The target is small nuclear ribonucleoprotein F: MSSLPLNPKPFLNGLTGKPVMVKLKWGMEYKGYLVSVDGYMNMQLANTEEYIDGALSGHLGEVLIRCNNVLYIRGVEEEEEDGEMRE

The starting design is a 93-residue minibinder: MRTFRREIEFVVEYEGYRYRLRGRAQHVDDGDEVEAPLIFRPTVRIEREGEPPRRMSLFTLFATQPPEFRDEAWAELDEAADEAAEEYRRERR

The predicted pose of the binder on its target:
Amino acid sequence: MSSLPLNPKPFLNGLTGKPVMVKLKWGMEYKGYLVSVDGYMNMQLANTEEYIDGALSGHLGEVLIRCNNVLYIRGVEEEEEDGEMRE
Amino acid sequence: MRTFRREIEFVVEYEGYRYRLRGRAQHVDDGDEVEAPLIFRPTVRIEREGEPPRRMSLFTLFATQPPEFRDEAWAELDEAADEAAEEYRRERR
């Protein structure tokens, strides 16, 4: 868990083109590449994976996320070592 | 809390073309409100009279169109999601 900024647009623009994790207020999380953010903070993600209770639940591909329901967004590191999933 | 998915569709007309966008909206019914937090796997069909229709990803479309097109598409997408939520509420009566 990490602290998020108070949703400033410059921070989100800095994440464009990078992998992010977006958590909705109901608890589901979406990991993908942030493609765009509009003036209303709506987000477009690519190669998006859904996580429920920390476990991969599915692959959604391209996803448009309405900002109203986002609890937080954070950047994630290189994807090749994020999971340690060998077994 | 319940979740459900509905197909949505809307059309944006821009510079002589019709852009038909479709996607699956995931809705969350938390007992008080029905929200549509995300839409996934959107597809775009480009239509113009006298031309065969073309398809492309929304990524490509948004990357090649000006900001006012994206604003219009978001507004139409919101309206389509709201319409689907309203239909869901009527079915529960």
């Amino acid at each position: 868990m990490s602290s998020l900024p108070l949703n400033p647009k410059p921070f989100l623009n800095g994440l464009t083109g990078k992998p992010v994790m977006v958590k909705l207020k109901w608890g589901m999380e979406y990991k993908g590449y942030l493609v765009s953010v509009d003036g209303y903070m709506n987000m477009q993600l690519a190669n998006t994976e859904e996580y429920i209770d920390g476990a991969l639940s599915g692959h959604l591909g391209e996803v448009l996320i309405r900002c109203n329901n986002v609890l937080y967004i954070r950047g994630v590191e290189e994807e090749e070592e994020d999971g340690e999933m060998r077994e | 809390m319940r979740t459900f998915r509905r197909e949505i569709e809307f059309v944006v007309e821009y510079e002589g073309y019709r852009y038909r966008l479709r996607g699956r909206a995931q809705h969350v019914d938390d007992g008080d409100e029905v929200e549509a937090p995300l839409i996934f796997r959107p597809t775009v069909r480009i239509e113009r009279e006298g031309e065969p229709p073309r398809r492309m990803s929304l990524f490509t479309l948004f990357a090649t169109q000006p900001p006012e097109f994206r604003d219009e598409a978001w507004a139409e997408l919101d309206e389509a999601a709201d319409e689907a939520a309203e239909e869901y509420r009527r079915e529960r009566r």

The site centres on a target strand, along which binder Pro37, Ile39 and Arg41 form backbone hydrogen bonds with target Arg66, Leu64 and Glu62, respectively. Binder loops and strands cover a largely hydrophobic target patch that includes Trp26, Tyr30, Leu60 and Val63, while the binder's helices meet target Asp38, Asn42, Gln44, Leu64 and Arg66. All structures and effects on binding described here are computed predictions, not measurements.

Once E35D is introduced, the binder is predicted to be neither tighter nor weaker than the start. Either acid at this loop position rests against target Trp26, so the extra methylene of glutamate appears unnecessary. The starting design remains the running best.

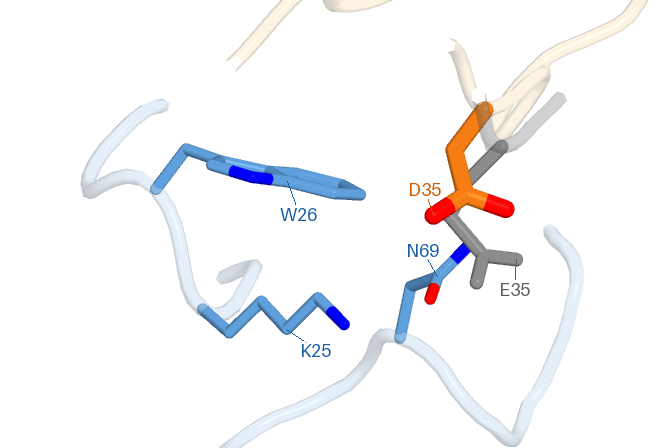
E35D near target Lys25, Trp26 and Asn69, with the old side chain in gray, the new one in orange and target residues in blue. The close-ups each come from a single predicted structure, whose polar contacts are dashed; the description keeps to bonds found in a majority of the models.

With F40I, the predicted affinity of the binder for the target rises. Isoleucine in this strand touches target Leu60 and Val63, as phenylalanine does, and binder Ile39 gains contact with target Leu64. A β-branched residue may favor the strand conformation and fit these aliphatic partners better than a ring does. F40I is carried forward.

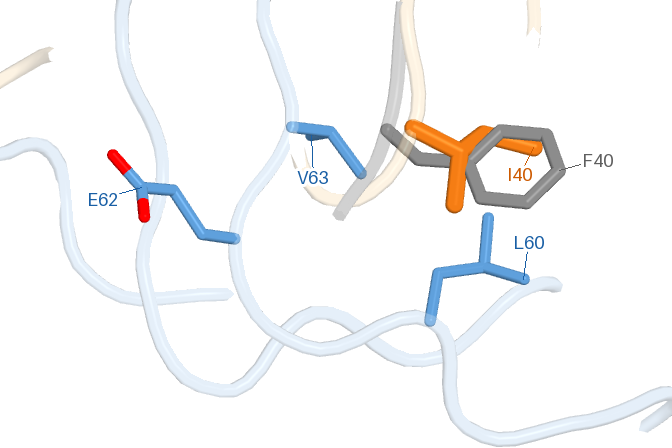
F40I beside target Leu60, Glu62 and Val63.

Following P37L, the target is expected to be bound as well as by the running best. Leucine preserves this loop residue's packing against target Leu24, Trp26 and Asn69 and its backbone bond to target Arg66. It also reaches target Met28, to no evident benefit, and proline stays.

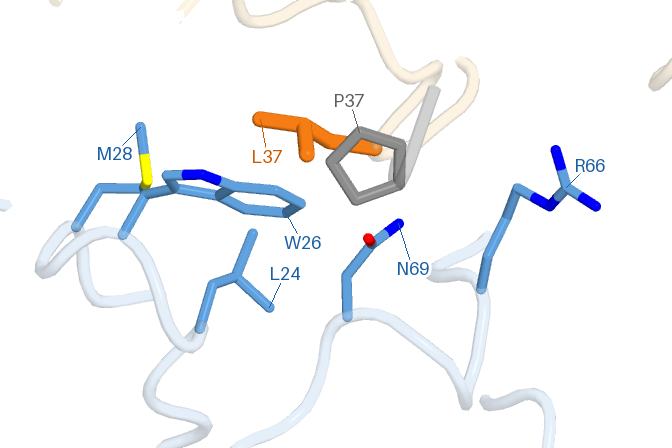
P37L among target Leu24, Trp26, Met28, Arg66 and Asn69.

For the L38Y variant, computed binding shows a loss relative to the running best. Leucine in this strand lies against target Tyr30 and Val63. Tyrosine adds target Leu24, Leu60 and Ile65 and hydrogen bonds to target Tyr30 and Glu50, which lose their bonds to binder Gln26. The larger, more polar ring may cost more in crowding or desolvation than its new contacts repay, and the edit is dropped.

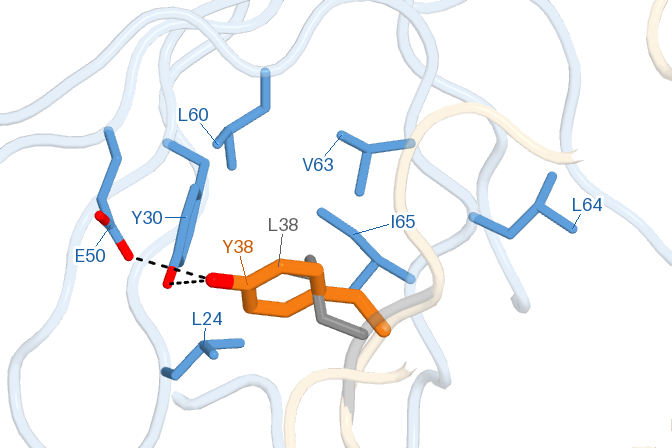
L38Y with target Leu24, Tyr30, Glu50, Leu60, Val63 and Ile65.

With W74F applied, modelled binding is maintained. Phenylalanine at this helix position still touches target Asn42 and Leu64, but lacks tryptophan's hydrogen bond to target Asp38 and its contact with target Arg66. Those interactions seem dispensable, although the edit is not adopted.

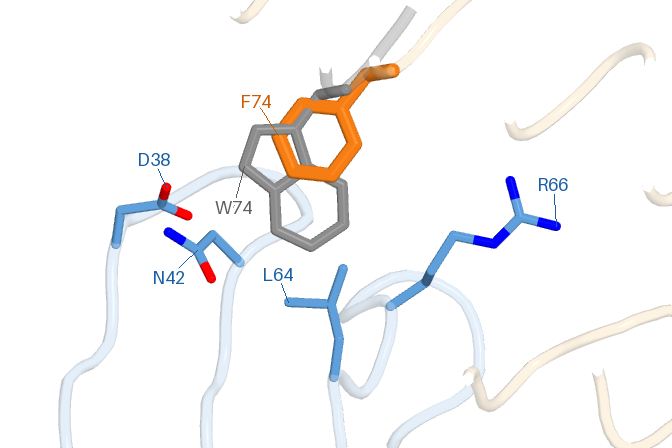
W74F facing target Asp38, Asn42, Leu64 and Arg66.

On this prediction, D78F would make binding stronger. The helix gives up a salt bridge with target Arg66 and instead lays a ring against target Leu64 and Arg66. Covering the leucine and the long arginine side chain is plausibly worth more than an ion pair that competes with water. Nearby, binder Trp74 exchanges target Arg66 for target Asp38 and Met43, and binder Asp71 comes close to the like charge of target Asp38. D78F joins F40I in the running best.

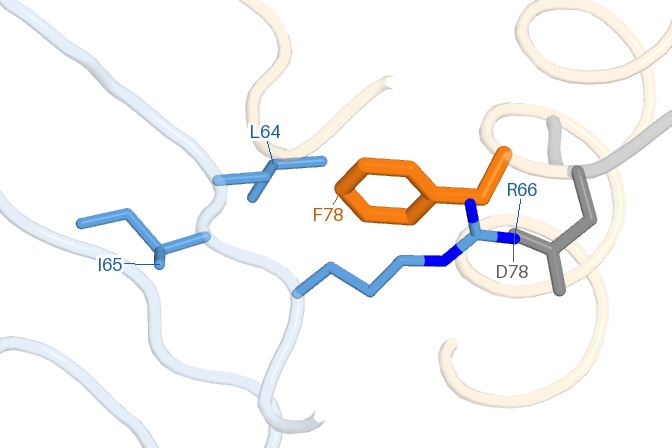
D78F beside target Leu64, Ile65 and Arg66.

Once W74I is introduced, the design becomes a tighter binder in the model. Isoleucine keeps contact with target Asp38, Asn42 and Leu64 while releasing target Met43 and Gln44, and binder Arg70 gains a hydrogen bond to target Ser36. With binder Phe78 now a turn away, a compact side chain may let the helix settle more comfortably. The running best becomes F40I/W74I/D78F.

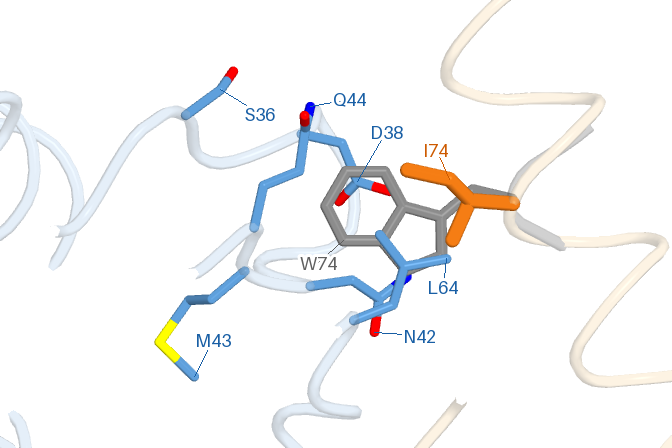
W74I with target Ser36, Asp38, Asn42, Met43, Gln44 and Leu64.

With P37T, predicted affinity stays where it was. Threonine retains the packing against target Leu24 and Trp26 and the backbone bond to target Arg66. It no longer touches target Asn69, which bonds to the backbone of binder Ala36 instead, and binder Leu38 loses target Val63. The loop apparently does not depend on the proline ring, but the edit is set aside.

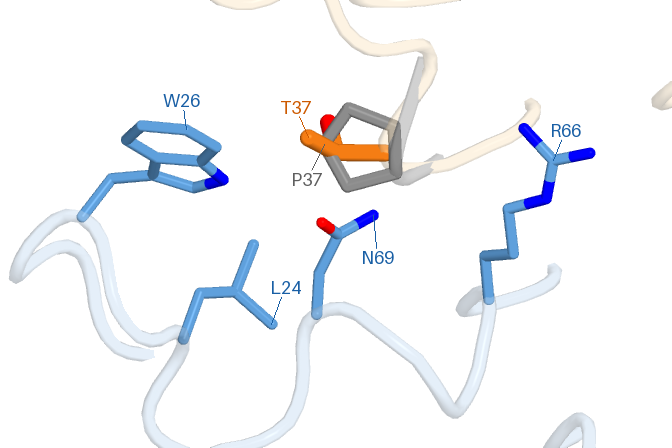
P37T near target Leu24, Trp26, Arg66 and Asn69.

Following F62S, the target is predicted to be held as well as by the running best. Phenylalanine on this helix only grazes target Gln44, whereas serine hydrogen bonds to it. Trading a marginal contact for a bond that water could also supply may yield little, and phenylalanine remains.

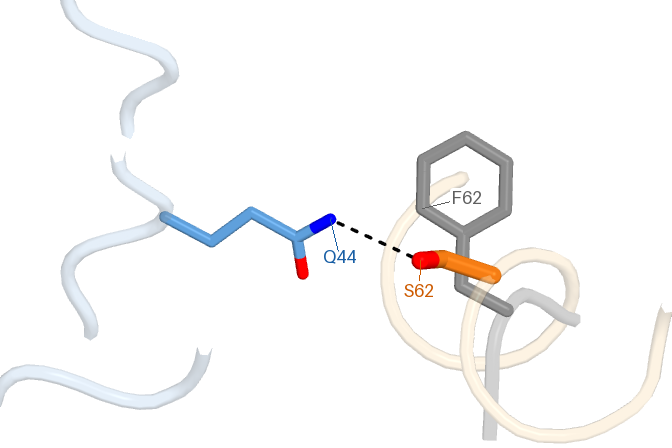
F62S next to target Gln44.

For the I74T variant, the computed result is parity in binding with the running best. Of target Asp38, Asn42 and Leu64, threonine contacts only Asn42, and the bond from binder Arg70 to target Ser36 disappears. This suggests that the compact, β-branched shape shared with isoleucine matters more than those particular contacts. Isoleucine is kept.

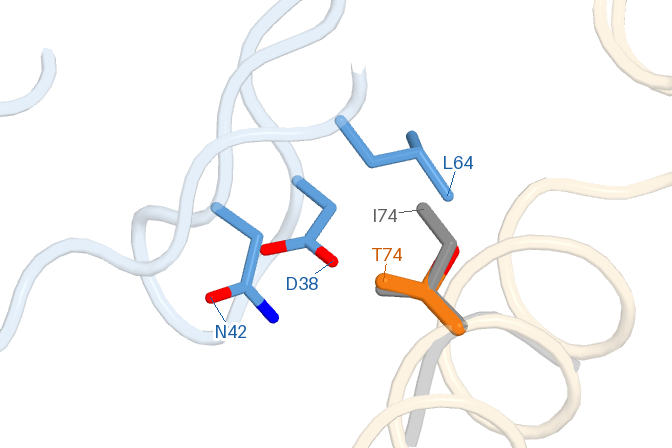
I74T facing target Asp38, Asn42 and Leu64.

With D71R applied, binding is expected to be maintained. Aspartate on this helix sits near target Asp38 and hydrogen bonds to the backbone of target Gly39, while arginine leans on target Tyr40. Relief of charge repulsion may be offset by losing that bond and the one between binder Arg70 and target Ser36. The running best is unchanged.

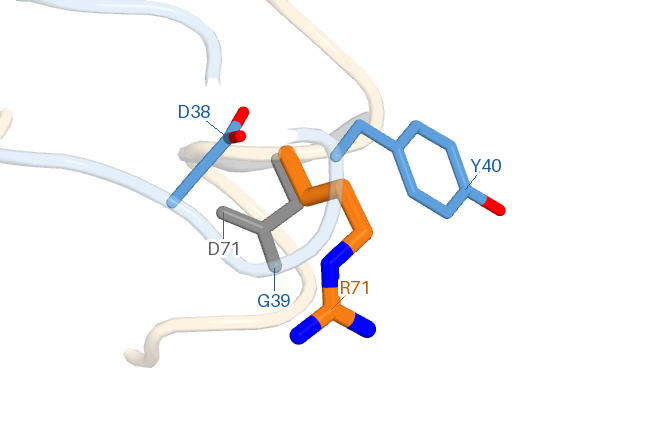
D71R near target Asp38, Gly39 and Tyr40.

On this prediction, D82E would make binding no different. Aspartate, further along the same helix, forms a salt bridge with target Arg66, but the longer glutamate finds no stable target partner. Binder Asp30 meanwhile gains a hydrogen bond to target Trp26. The salt bridge appears nonessential, though aspartate stays.

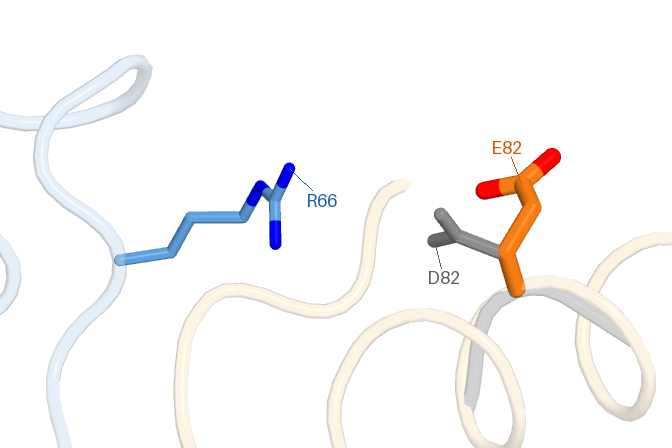
D82E with target Arg66.

Once P37L is introduced into F40I/W74I/D78F, the modelled binder is neither tighter nor weaker. Leucine again keeps proline's contacts and adds target Met28. Binder Met1 loses that same residue, so one contact may simply replace another, and the backbone of binder Ala36 gains a bond to target Asn69. The edit is not carried forward.

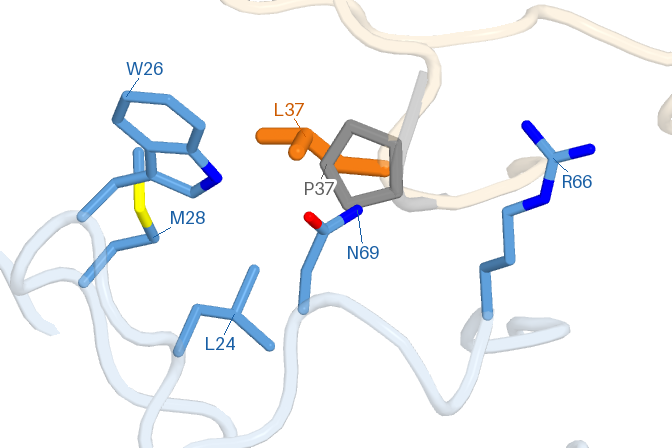
P37L beside target Leu24, Trp26, Met28, Arg66 and Asn69.

With R41I, the computed affinity for the target falls. This loop residue keeps its backbone pairing with target Glu62, but isoleucine cannot reproduce arginine's hydrogen bond to the backbone of target Leu60. It instead contacts target Leu64, which binder Ile39 and Pro42 both lose, and binder Ser57 no longer bonds to target Glu62. The branched side chain seems to disturb its neighbours as well as remove a polar link. Arginine is retained.

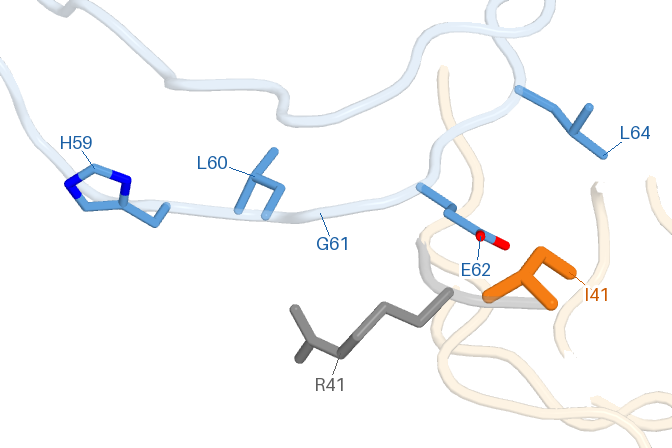
R41I along target His59, Leu60, Gly61, Glu62 and Leu64.

Following Q26V, the target is expected to be bound as well as by the running best. Glutamine in this strand hydrogen bonds to target Tyr30 and Glu50, whereas valine makes no lasting target contact. These bonds seem to add little, so their loss alone probably does not explain the L38Y result. Glutamine remains.

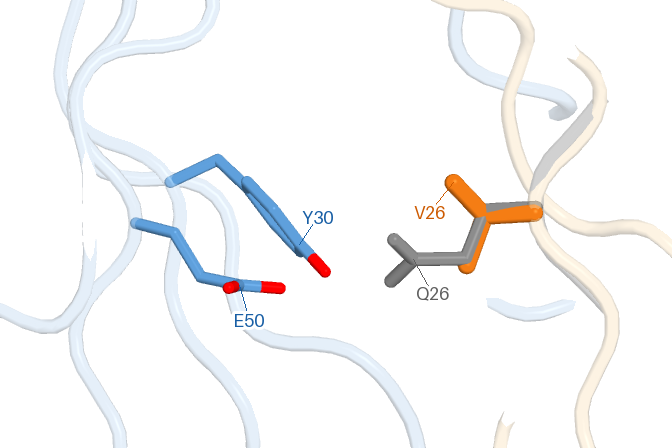
Q26V opposite target Tyr30 and Glu50.

For the M1D variant, predicted binding is on a par with the running best. The terminal methionine lies against target Trp26 and Met28. Aspartate merely brushes the tryptophan, which gains a hydrogen bond from binder Asp30. The terminus is probably a minor contributor, and the edit is not kept.

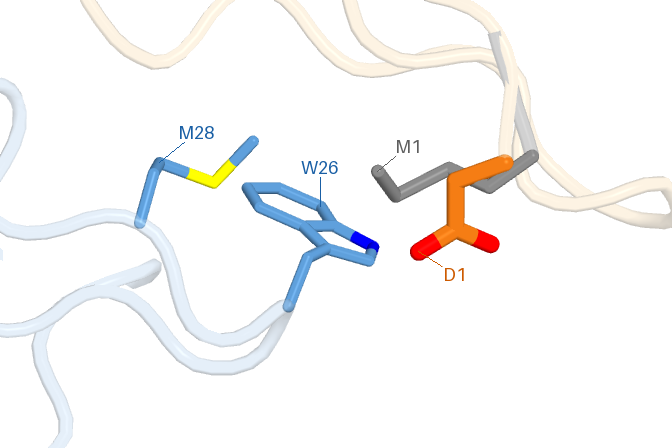
M1D near target Trp26 and Met28.

With A36V applied, computed binding is maintained. Alanine in this loop scarcely reaches target Arg66, while valine bonds to it through the backbone. Target Glu50 trades its bond with binder Gln26 for a salt bridge with binder Arg5, and binder Ile39 loses target Leu64. These shifts may cancel, and alanine stays.

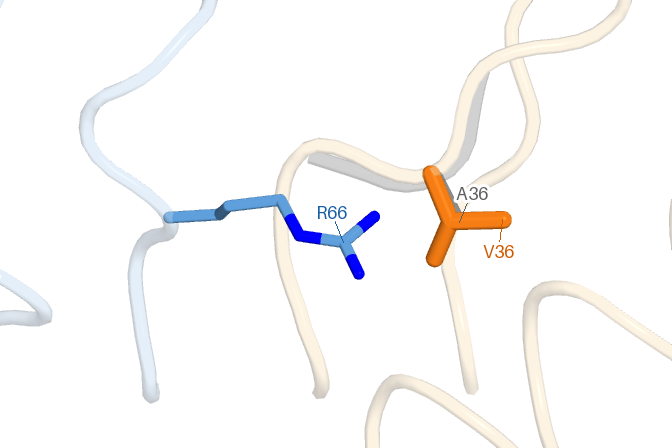
A36V beside target Arg66.

The best design overall is F40I/W74I/D78F, which has a confidently modelled interface and is predicted to bind far better than the start. Its sequence is: MRTFRREIEFVVEYEGYRYRLRGRAQHVDDGDEVEAPLIIRPTVRIEREGEPPRRMSLFTLFATQPPEFRDEAIAELFEAADEAAEEYRRERR

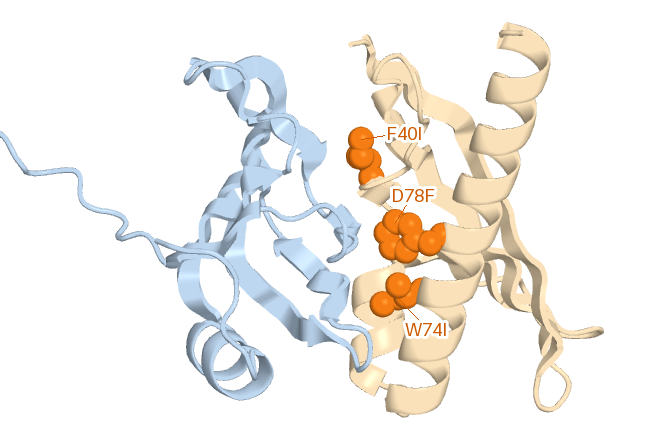
The final complex, with the target in pale blue, the binder in pale orange and the side chains changed by F40I/W74I/D78F as orange spheres.

The predictions favor a binder that pairs its backbone at positions 37, 39 and 41 with target Arg66, Leu64 and Glu62, and flanks this pairing with well-fitted hydrophobic side chains. On the binder strand, aliphatic residues fare better than the rings tried: Leu38 against target Tyr30, Val63 and Ile65, and Ile40 against target Leu60. On the helix, the preference is for Phe78 over target Leu64 and Arg66, accompanied by a compact isoleucine or threonine at position 74. Binder Ile39, Pro42 and Phe59 also surround target Leu64, although no trial tests them.

The edits to avoid, on these predictions, are a bulky tyrosine at binder position 38 and isoleucine in place of the hydrogen-bonding Arg41. Binder positions 1, 26, 35, 36, 37, 62, 71 and 82 tolerate the replacements tried without improving. Overall, the modelled interface rewards side chains of suitable shape around the paired strand more than it rewards additional contacts.